Reading a nanobody interface on the chaperone TorD, one replacement at a time

The target is TorD from Sutterella sp. AM11-39, possibly one domain of the full protein. TorD proteins are chaperones that help certain molybdenum enzymes mature in bacteria. The site is mostly helical. One helical stretch offers Ala109, Leu110, Gln113, Phe114 and His117, and continues towards Lys124 and Glu127. Beside it runs a short strand, Phe95 to Lys97, whose backbone is open to pairing. Phe18 and a further helix carrying Phe179, Ala186 and Ile187 complete a surface that is largely greasy, with polar and charged groups around it.

Target sequence: MKQAYMDVVMKDRDAWNFHERAAKGADMIADWLADGAGEDKEETAAADFARAFLGAGVVNQVAAYPFESVYTSPTRLVMQDAYEAVRQLYHKYGFVKSEDCDLHEDHIALEIQFLAHLSGRAAKLFEEGKEAEACDVLRLQKTFIETHIENWVSRFCDDIRACPVSPFYKGWSYILEGFVFTLKGAIEDMLQECPS

The binder is a nanobody, a single antibody domain with three variable loops, CDR1 to CDR3. Residues are numbered sequentially along each chain shown.

Starting binder sequence: QVQLQESGGGLVQAGGSLRLSCAASGRTLSGYEMGWYRQAPGKERELVATILGNIMGFYADSVRGRFTIARDNAKNTVYLQMNSLNPEDTAVYYCNAGKLPGPLRRGEDYWGQGTQVTVSS

In the starting design, CDR2 does much of the work. Ile55, Gly57 and Tyr59 pair through their backbones with the target's Ser98, Val96 and Gly94, while Leu52, Met56 and Phe58 pack around them. CDR3 reaches Phe18 and Lys124. Nobody has measured binding here: the structures and the effects alike come out of a prediction model. Each trial starts from the template, meaning the best design so far.

The first trial is Pro103Asn, in CDR3. Following this replacement, binding to the target is predicted to be unaltered, and the template stays as it is. Pro103 packs on the target's Phe18; Asn103 makes no lasting contact, and nearby Leu100 loses its touch on Ser119. The likely inference is that the proline's contact was worth little in this design.

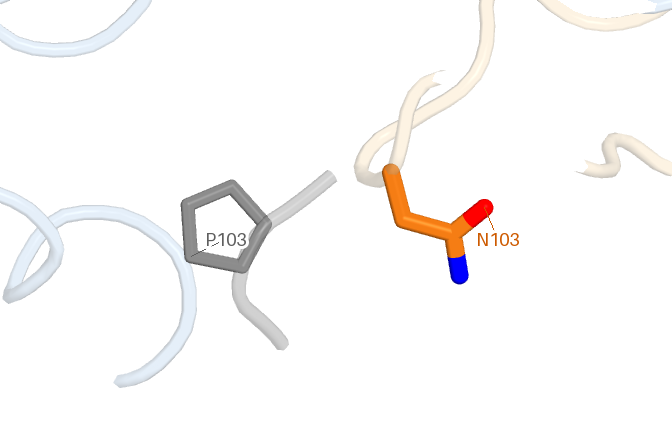
Pro103Asn, with the old side chain in gray and the new one in orange, the old binder laid onto the new pose; no target residue is close enough to be drawn. The close-ups each come from a single predicted structure, whose polar contacts are dashed; the discussion ignores those that don't recur across predictions.

Next comes Ile55Asn, in CDR2. Carrying it, the binder is predicted to bind far worse than the template, so it is not kept. Ile55 pairs with Ser98 through its backbone and packs its side chain on Leu110 and Gln113. For Asn55 the model gives no placement it trusts, so there are no new contacts to read. A polar amide probably suits the greasy neighbourhood of Leu110 poorly.

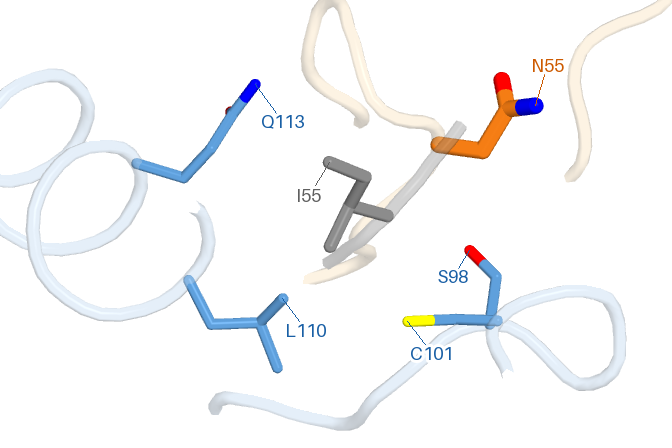
Ile55Asn, the variant laid onto the earlier design's pose, with the target's Ser98, Cys101, Leu110 and Gln113.

The next trial is Asn54Leu, one position earlier in the loop. Against the target, this variant is predicted to perform on par with the template, which stays unchanged. Residue 54 hydrogen-bonds to Ser98 through its own backbone, and Leu54 does the same, which may be why the side chain matters little here. In CDR3, Pro101 now meets Ser119, Pro103 meets Phe179 and Leu104 meets Phe18, while Leu100 lets go of Ser119.

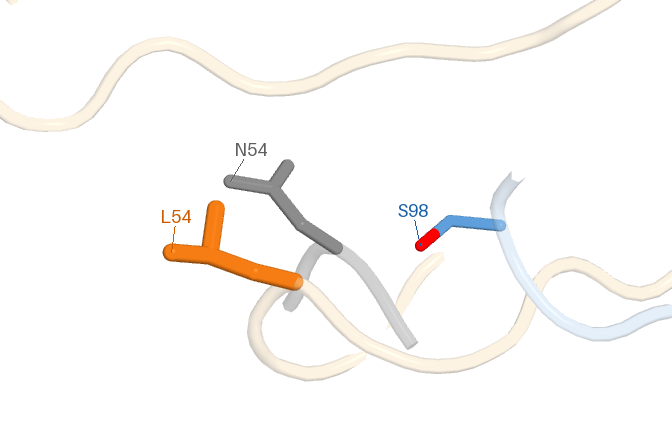
Asn54Leu, with the target's Ser98.

Now Leu52Tyr, also in CDR2. Following this replacement, binding to the target is predicted to be greatly reduced, and the template stands. Leu52 packs on the target's Gln113. Tyr52 has no reliable modelled position, so the contacts cannot explain the drop; the larger side chain may simply lack room.

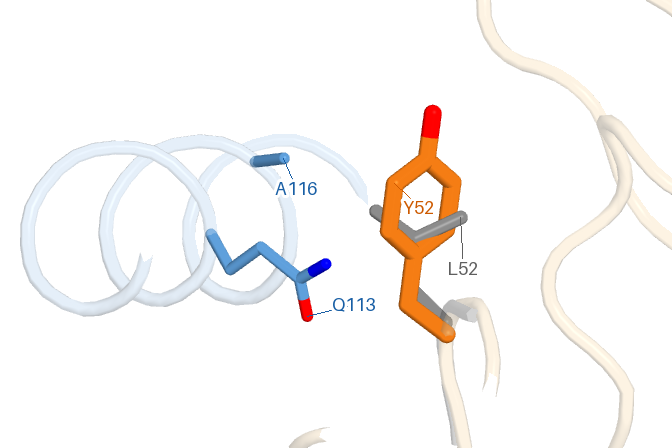
Leu52Tyr, with the target's Gln113 and Ala116.

Tyr59Met sits at the far end of CDR2. Carrying it, the binder is predicted to bind far worse than the template, and the replacement is dropped. Tyr59 pairs backbone to backbone with Gly94 and lays its side chain on Val96. Again the model offers no dependable pose for the new residue. Since the backbone pairing is open in principle to either residue, the loss of the aromatic ring is the likelier problem.

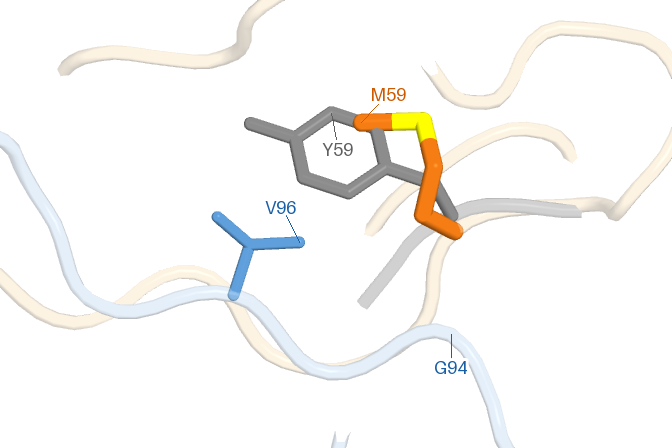
Tyr59Met, the variant laid onto the earlier design's pose, with the target's Gly94 and Val96.

Beside it is Phe58Trp. Against the target, this variant is predicted to perform far better than the template, and it becomes the new template. Phe58 packs on Tyr93, Gly94, Phe95 and His117. Trp58 stays against Gly94 and Phe95, and its side chain hydrogen-bonds to the backbone of Tyr93. Leu52 and Met56 now reach His117, and Ile55 reaches Ala109. In exchange, Tyr37 leaves Lys124 and Glu44 loses its salt bridge with Lys130. A plausible reason is that tryptophan keeps a broad aromatic face and adds a polar group that phenylalanine lacks.

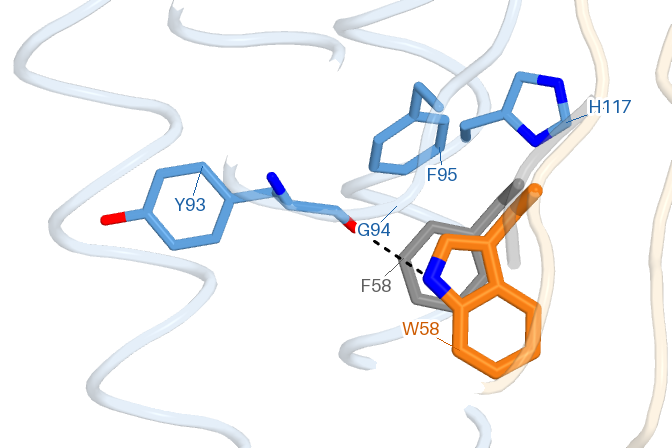
Phe58Trp, with the target's Tyr93, Gly94, Phe95 and His117.

The following trial moves to CDR3 with Gly102Phe. Following this replacement, binding to the target is predicted to be enhanced, and Phe102 joins Trp58 in the template. Gly102 has no steady contact with the target. Phe102 packs on Phe18, Phe179 and Thr182, and neighbouring Pro103 settles on Ala186. The gain probably comes from filling a greasy, partly aromatic area that glycine left empty.

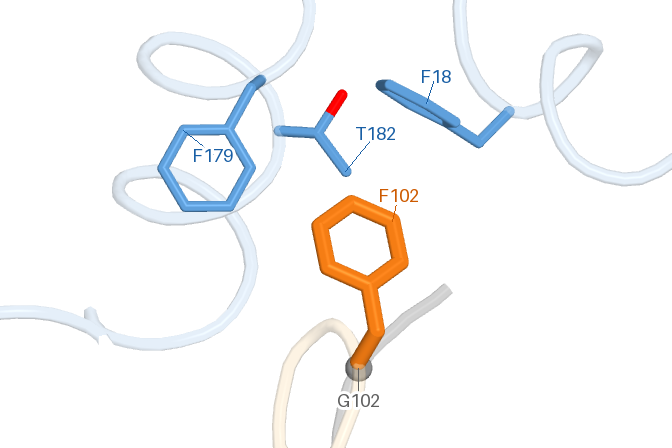
Gly102Phe, with the target's Phe18, Phe179 and Thr182.

Back in CDR2, the replacement is Gly57Ile. Carrying it, the binder is predicted to bind far worse than the template, which remains in place. Ile57 keeps the backbone pairing with Val96 and even packs on Val96 and Ser98. Elsewhere, Ile55 loses a backbone hydrogen bond to Ser98 and its contact with Ala109, and Glu33 gives up a salt bridge with Lys124 for contacts with His117. The added bulk may disturb the neighbours more than its own packing repays.

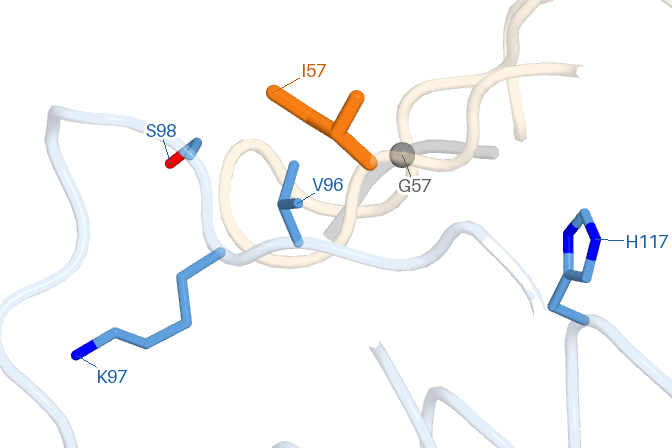
Gly57Ile, with the target's Val96, Lys97, Ser98 and His117.

Then Ile51Thr, at the start of CDR2. Against the target, this variant is predicted to perform about as well as the template, and nothing is carried forward. Both Ile51 and Thr51 only graze His117, so a small effect is unsurprising. Around them, Tyr37 gains a hydrogen bond to Lys124, and Met56 swaps packing on Gln113 for a backbone hydrogen bond to it.

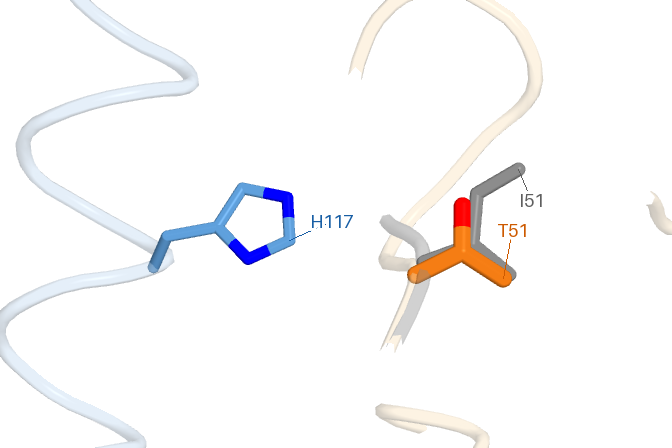
Ile51Thr, with the target's His117.

Position 55 returns with Ile55Leu. Following this replacement, binding to the target is predicted to be essentially unaltered, and the template keeps its isoleucine. Leu55 retains both backbone hydrogen bonds to Ser98 and the packing on Cys101, Ala109, Leu110 and Gln113, adding Leu103. The two side chains are alike in size and greasiness, which fits the even result.

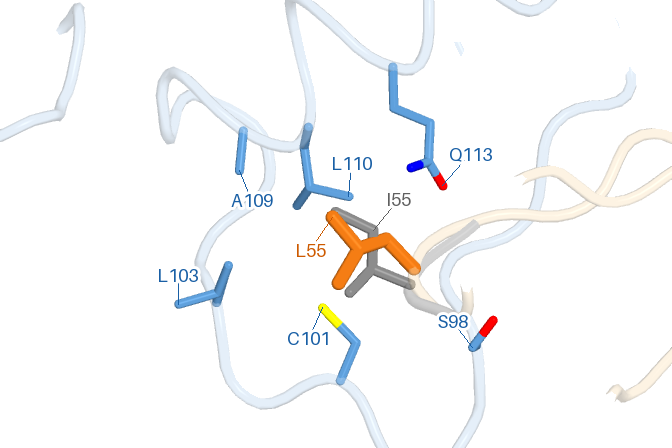
Ile55Leu, with the target's Ser98, Cys101, Leu103, Ala109, Leu110 and Gln113.

A paired trial follows, Gly53Ser/Met56Leu, both in CDR2. Carrying the pair, the binder is predicted to bind better than the template, and both replacements are kept. Gly53 merely brushes Gln113, whereas Ser53 hydrogen-bonds to it. Leu56 holds on to Phe95, Gln113 and Phe114 and to a backbone hydrogen bond with His117, but gives up Met56's packing on Tyr90, Leu110 and His117. The new serine bond is a reasonable source of the gain, yet the two were not tried apart, so the credit stays shared.

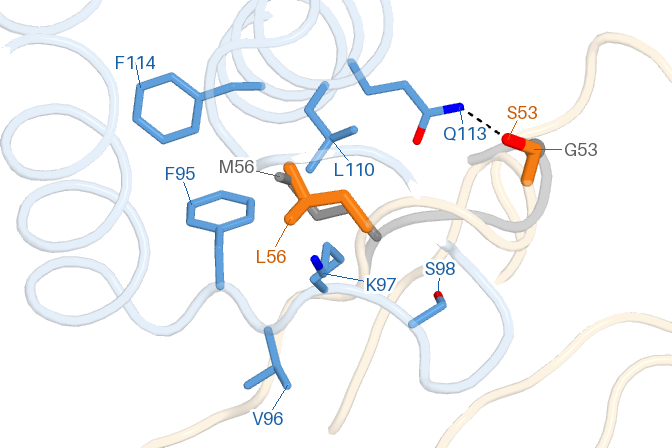
Met56Leu and Gly53Ser, with the target's Phe95, Val96, Lys97, Ser98, Leu110, Gln113 and Phe114.

Another pair is Asn54Leu/Leu56Trp. Against the target, this variant is predicted to perform far worse than the template, and neither replacement is kept. Leu54 gains a backbone hydrogen bond to Ser98. Trp56 touches more of the target, adding Tyr90, Val96, Lys97, Leu110 and His117, but loses Phe114 and the backbone bond to His117. Ile55 also loses a backbone bond to Ser98. Asn54Leu was neutral alone in the starting design, which points towards the bulky Trp56, though without proving it.

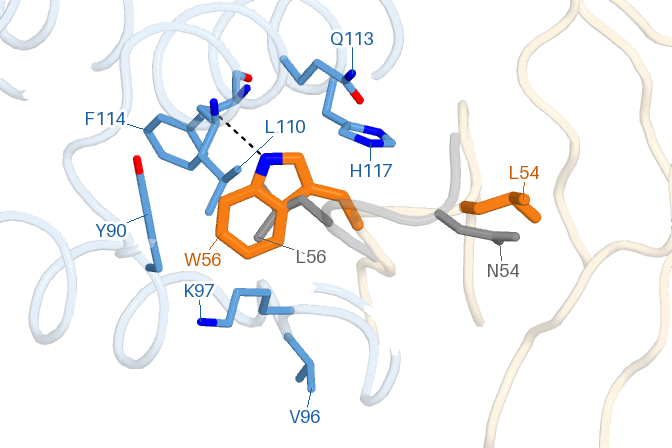
Leu56Trp and Asn54Leu, with the target's Tyr90, Val96, Lys97, Leu110, Gln113, Phe114 and His117.

Leu56Phe tests the same position alone. Following this replacement, binding to the target is predicted to be reduced, and Leu56 stays. Phe56 still packs on Phe95, Gln113 and Phe114 and adds Tyr90, Val96 and Lys97, but the backbone hydrogen bond to His117 goes. A large ring may cost more here than its extra contacts return.

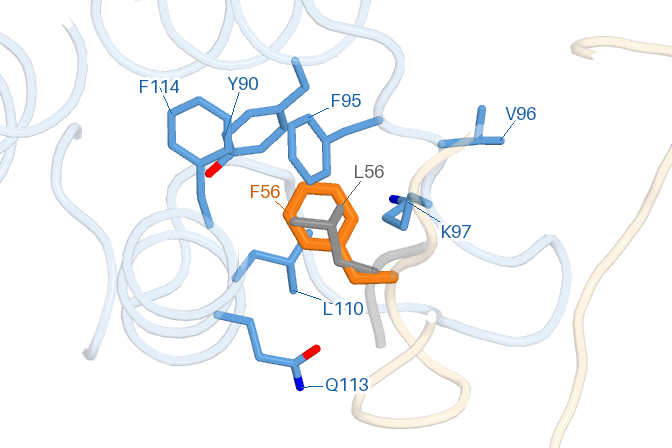
Leu56Phe, with the target's Tyr90, Phe95, Val96, Lys97, Leu110, Gln113 and Phe114.

Position 58 comes up again with Trp58Val. Carrying it, the binder is predicted to bind far worse than the template, so Trp58 is retained. Val58 packs on Phe95 and His117, but the hydrogen bond to the backbone of Tyr93 and the contact with Gly94 are gone. Valine is small and has neither a ring nor a polar group, which probably accounts for much of the loss.

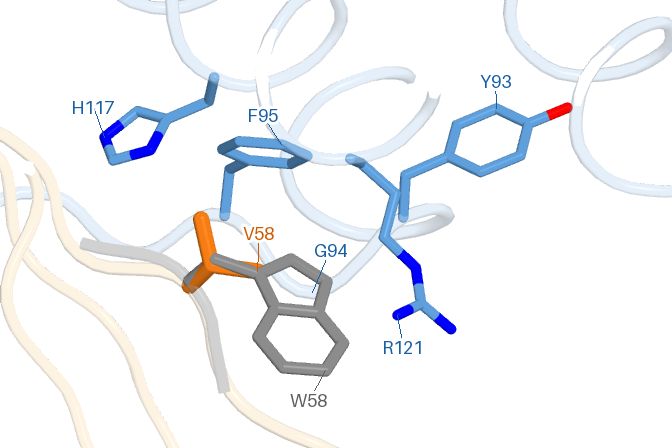
Trp58Val, with the target's Tyr93, Gly94, Phe95, His117 and Arg121.

Then Leu52Arg. Against the target, this variant is predicted to perform worse than the template, and it is not carried forward. Arg52 still packs on Gln113 and Ala116 but loses His117, and it finds no charged partner on the target. Ile55 leaves Gln113, and in CDR3 Pro101 and Leu104 lose Ala123 and Leu138. Placing a charge where a greasy side chain sat is the likely cost.

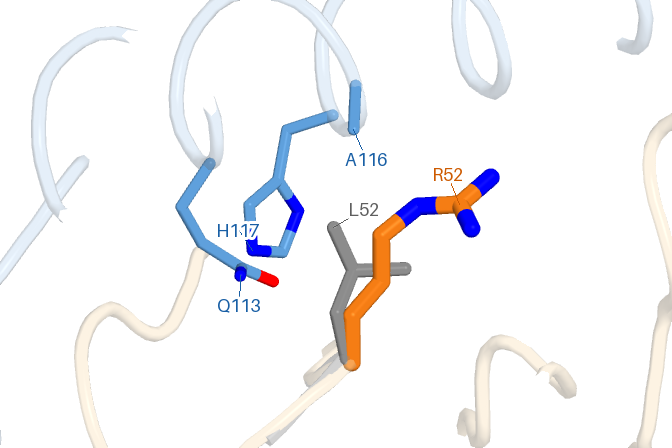
Leu52Arg, with the target's Gln113, Ala116 and His117.

That closes the series. The best design is the template carrying Phe58Trp, Gly102Phe, Gly53Ser and Met56Leu, and it is predicted to bind far better than the starting design.

Final binder sequence: QVQLQESGGGLVQAGGSLRLSCAASGRTLSGYEMGWYRQAPGKERELVATILSNILGWYADSVRGRFTIARDNAKNTVYLQMNSLNPEDTAVYYCNAGKLPFPLRRGEDYWGQGTQVTVSS

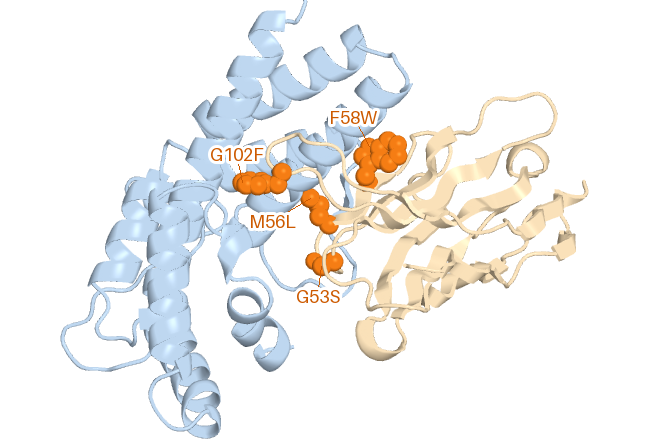
The whole final complex, with the target in pale blue, the binder in pale orange, and the side chains that differ from the start as orange spheres.

So what does this target want from a binder? The predictions favor a CDR2 that pairs with the strand around Val96 and packs neatly against the helix beside it. Position 58 wants tryptophan: phenylalanine is predicted to be much weaker, and valine weaker than tryptophan by a wide margin too. Position 55 wants a greasy, medium-sized side chain, with isoleucine and leucine equivalent and asparagine a poor choice. Position 52 favors leucine over tyrosine or arginine. Position 59 favors tyrosine over methionine, and position 57 favors glycine over isoleucine. At position 56 leucine does better than phenylalanine, and probably than tryptophan; its advantage over methionine was seen only together with Ser53, whose bond to Gln113 looks useful but was never isolated.

In CDR3, a phenylalanine at position 102 suits the greasy area around Phe18 and Phe179. Positions 51, 54 and 103 appear tolerant of the single replacements tried, though 54 and 103 were tested alone only in the starting design. What to avoid is bulk or charge forced into the close-packed middle of CDR2, even when it brings more contacts: Ile57 and Phe56 both touched more of the target and were still predicted to bind worse.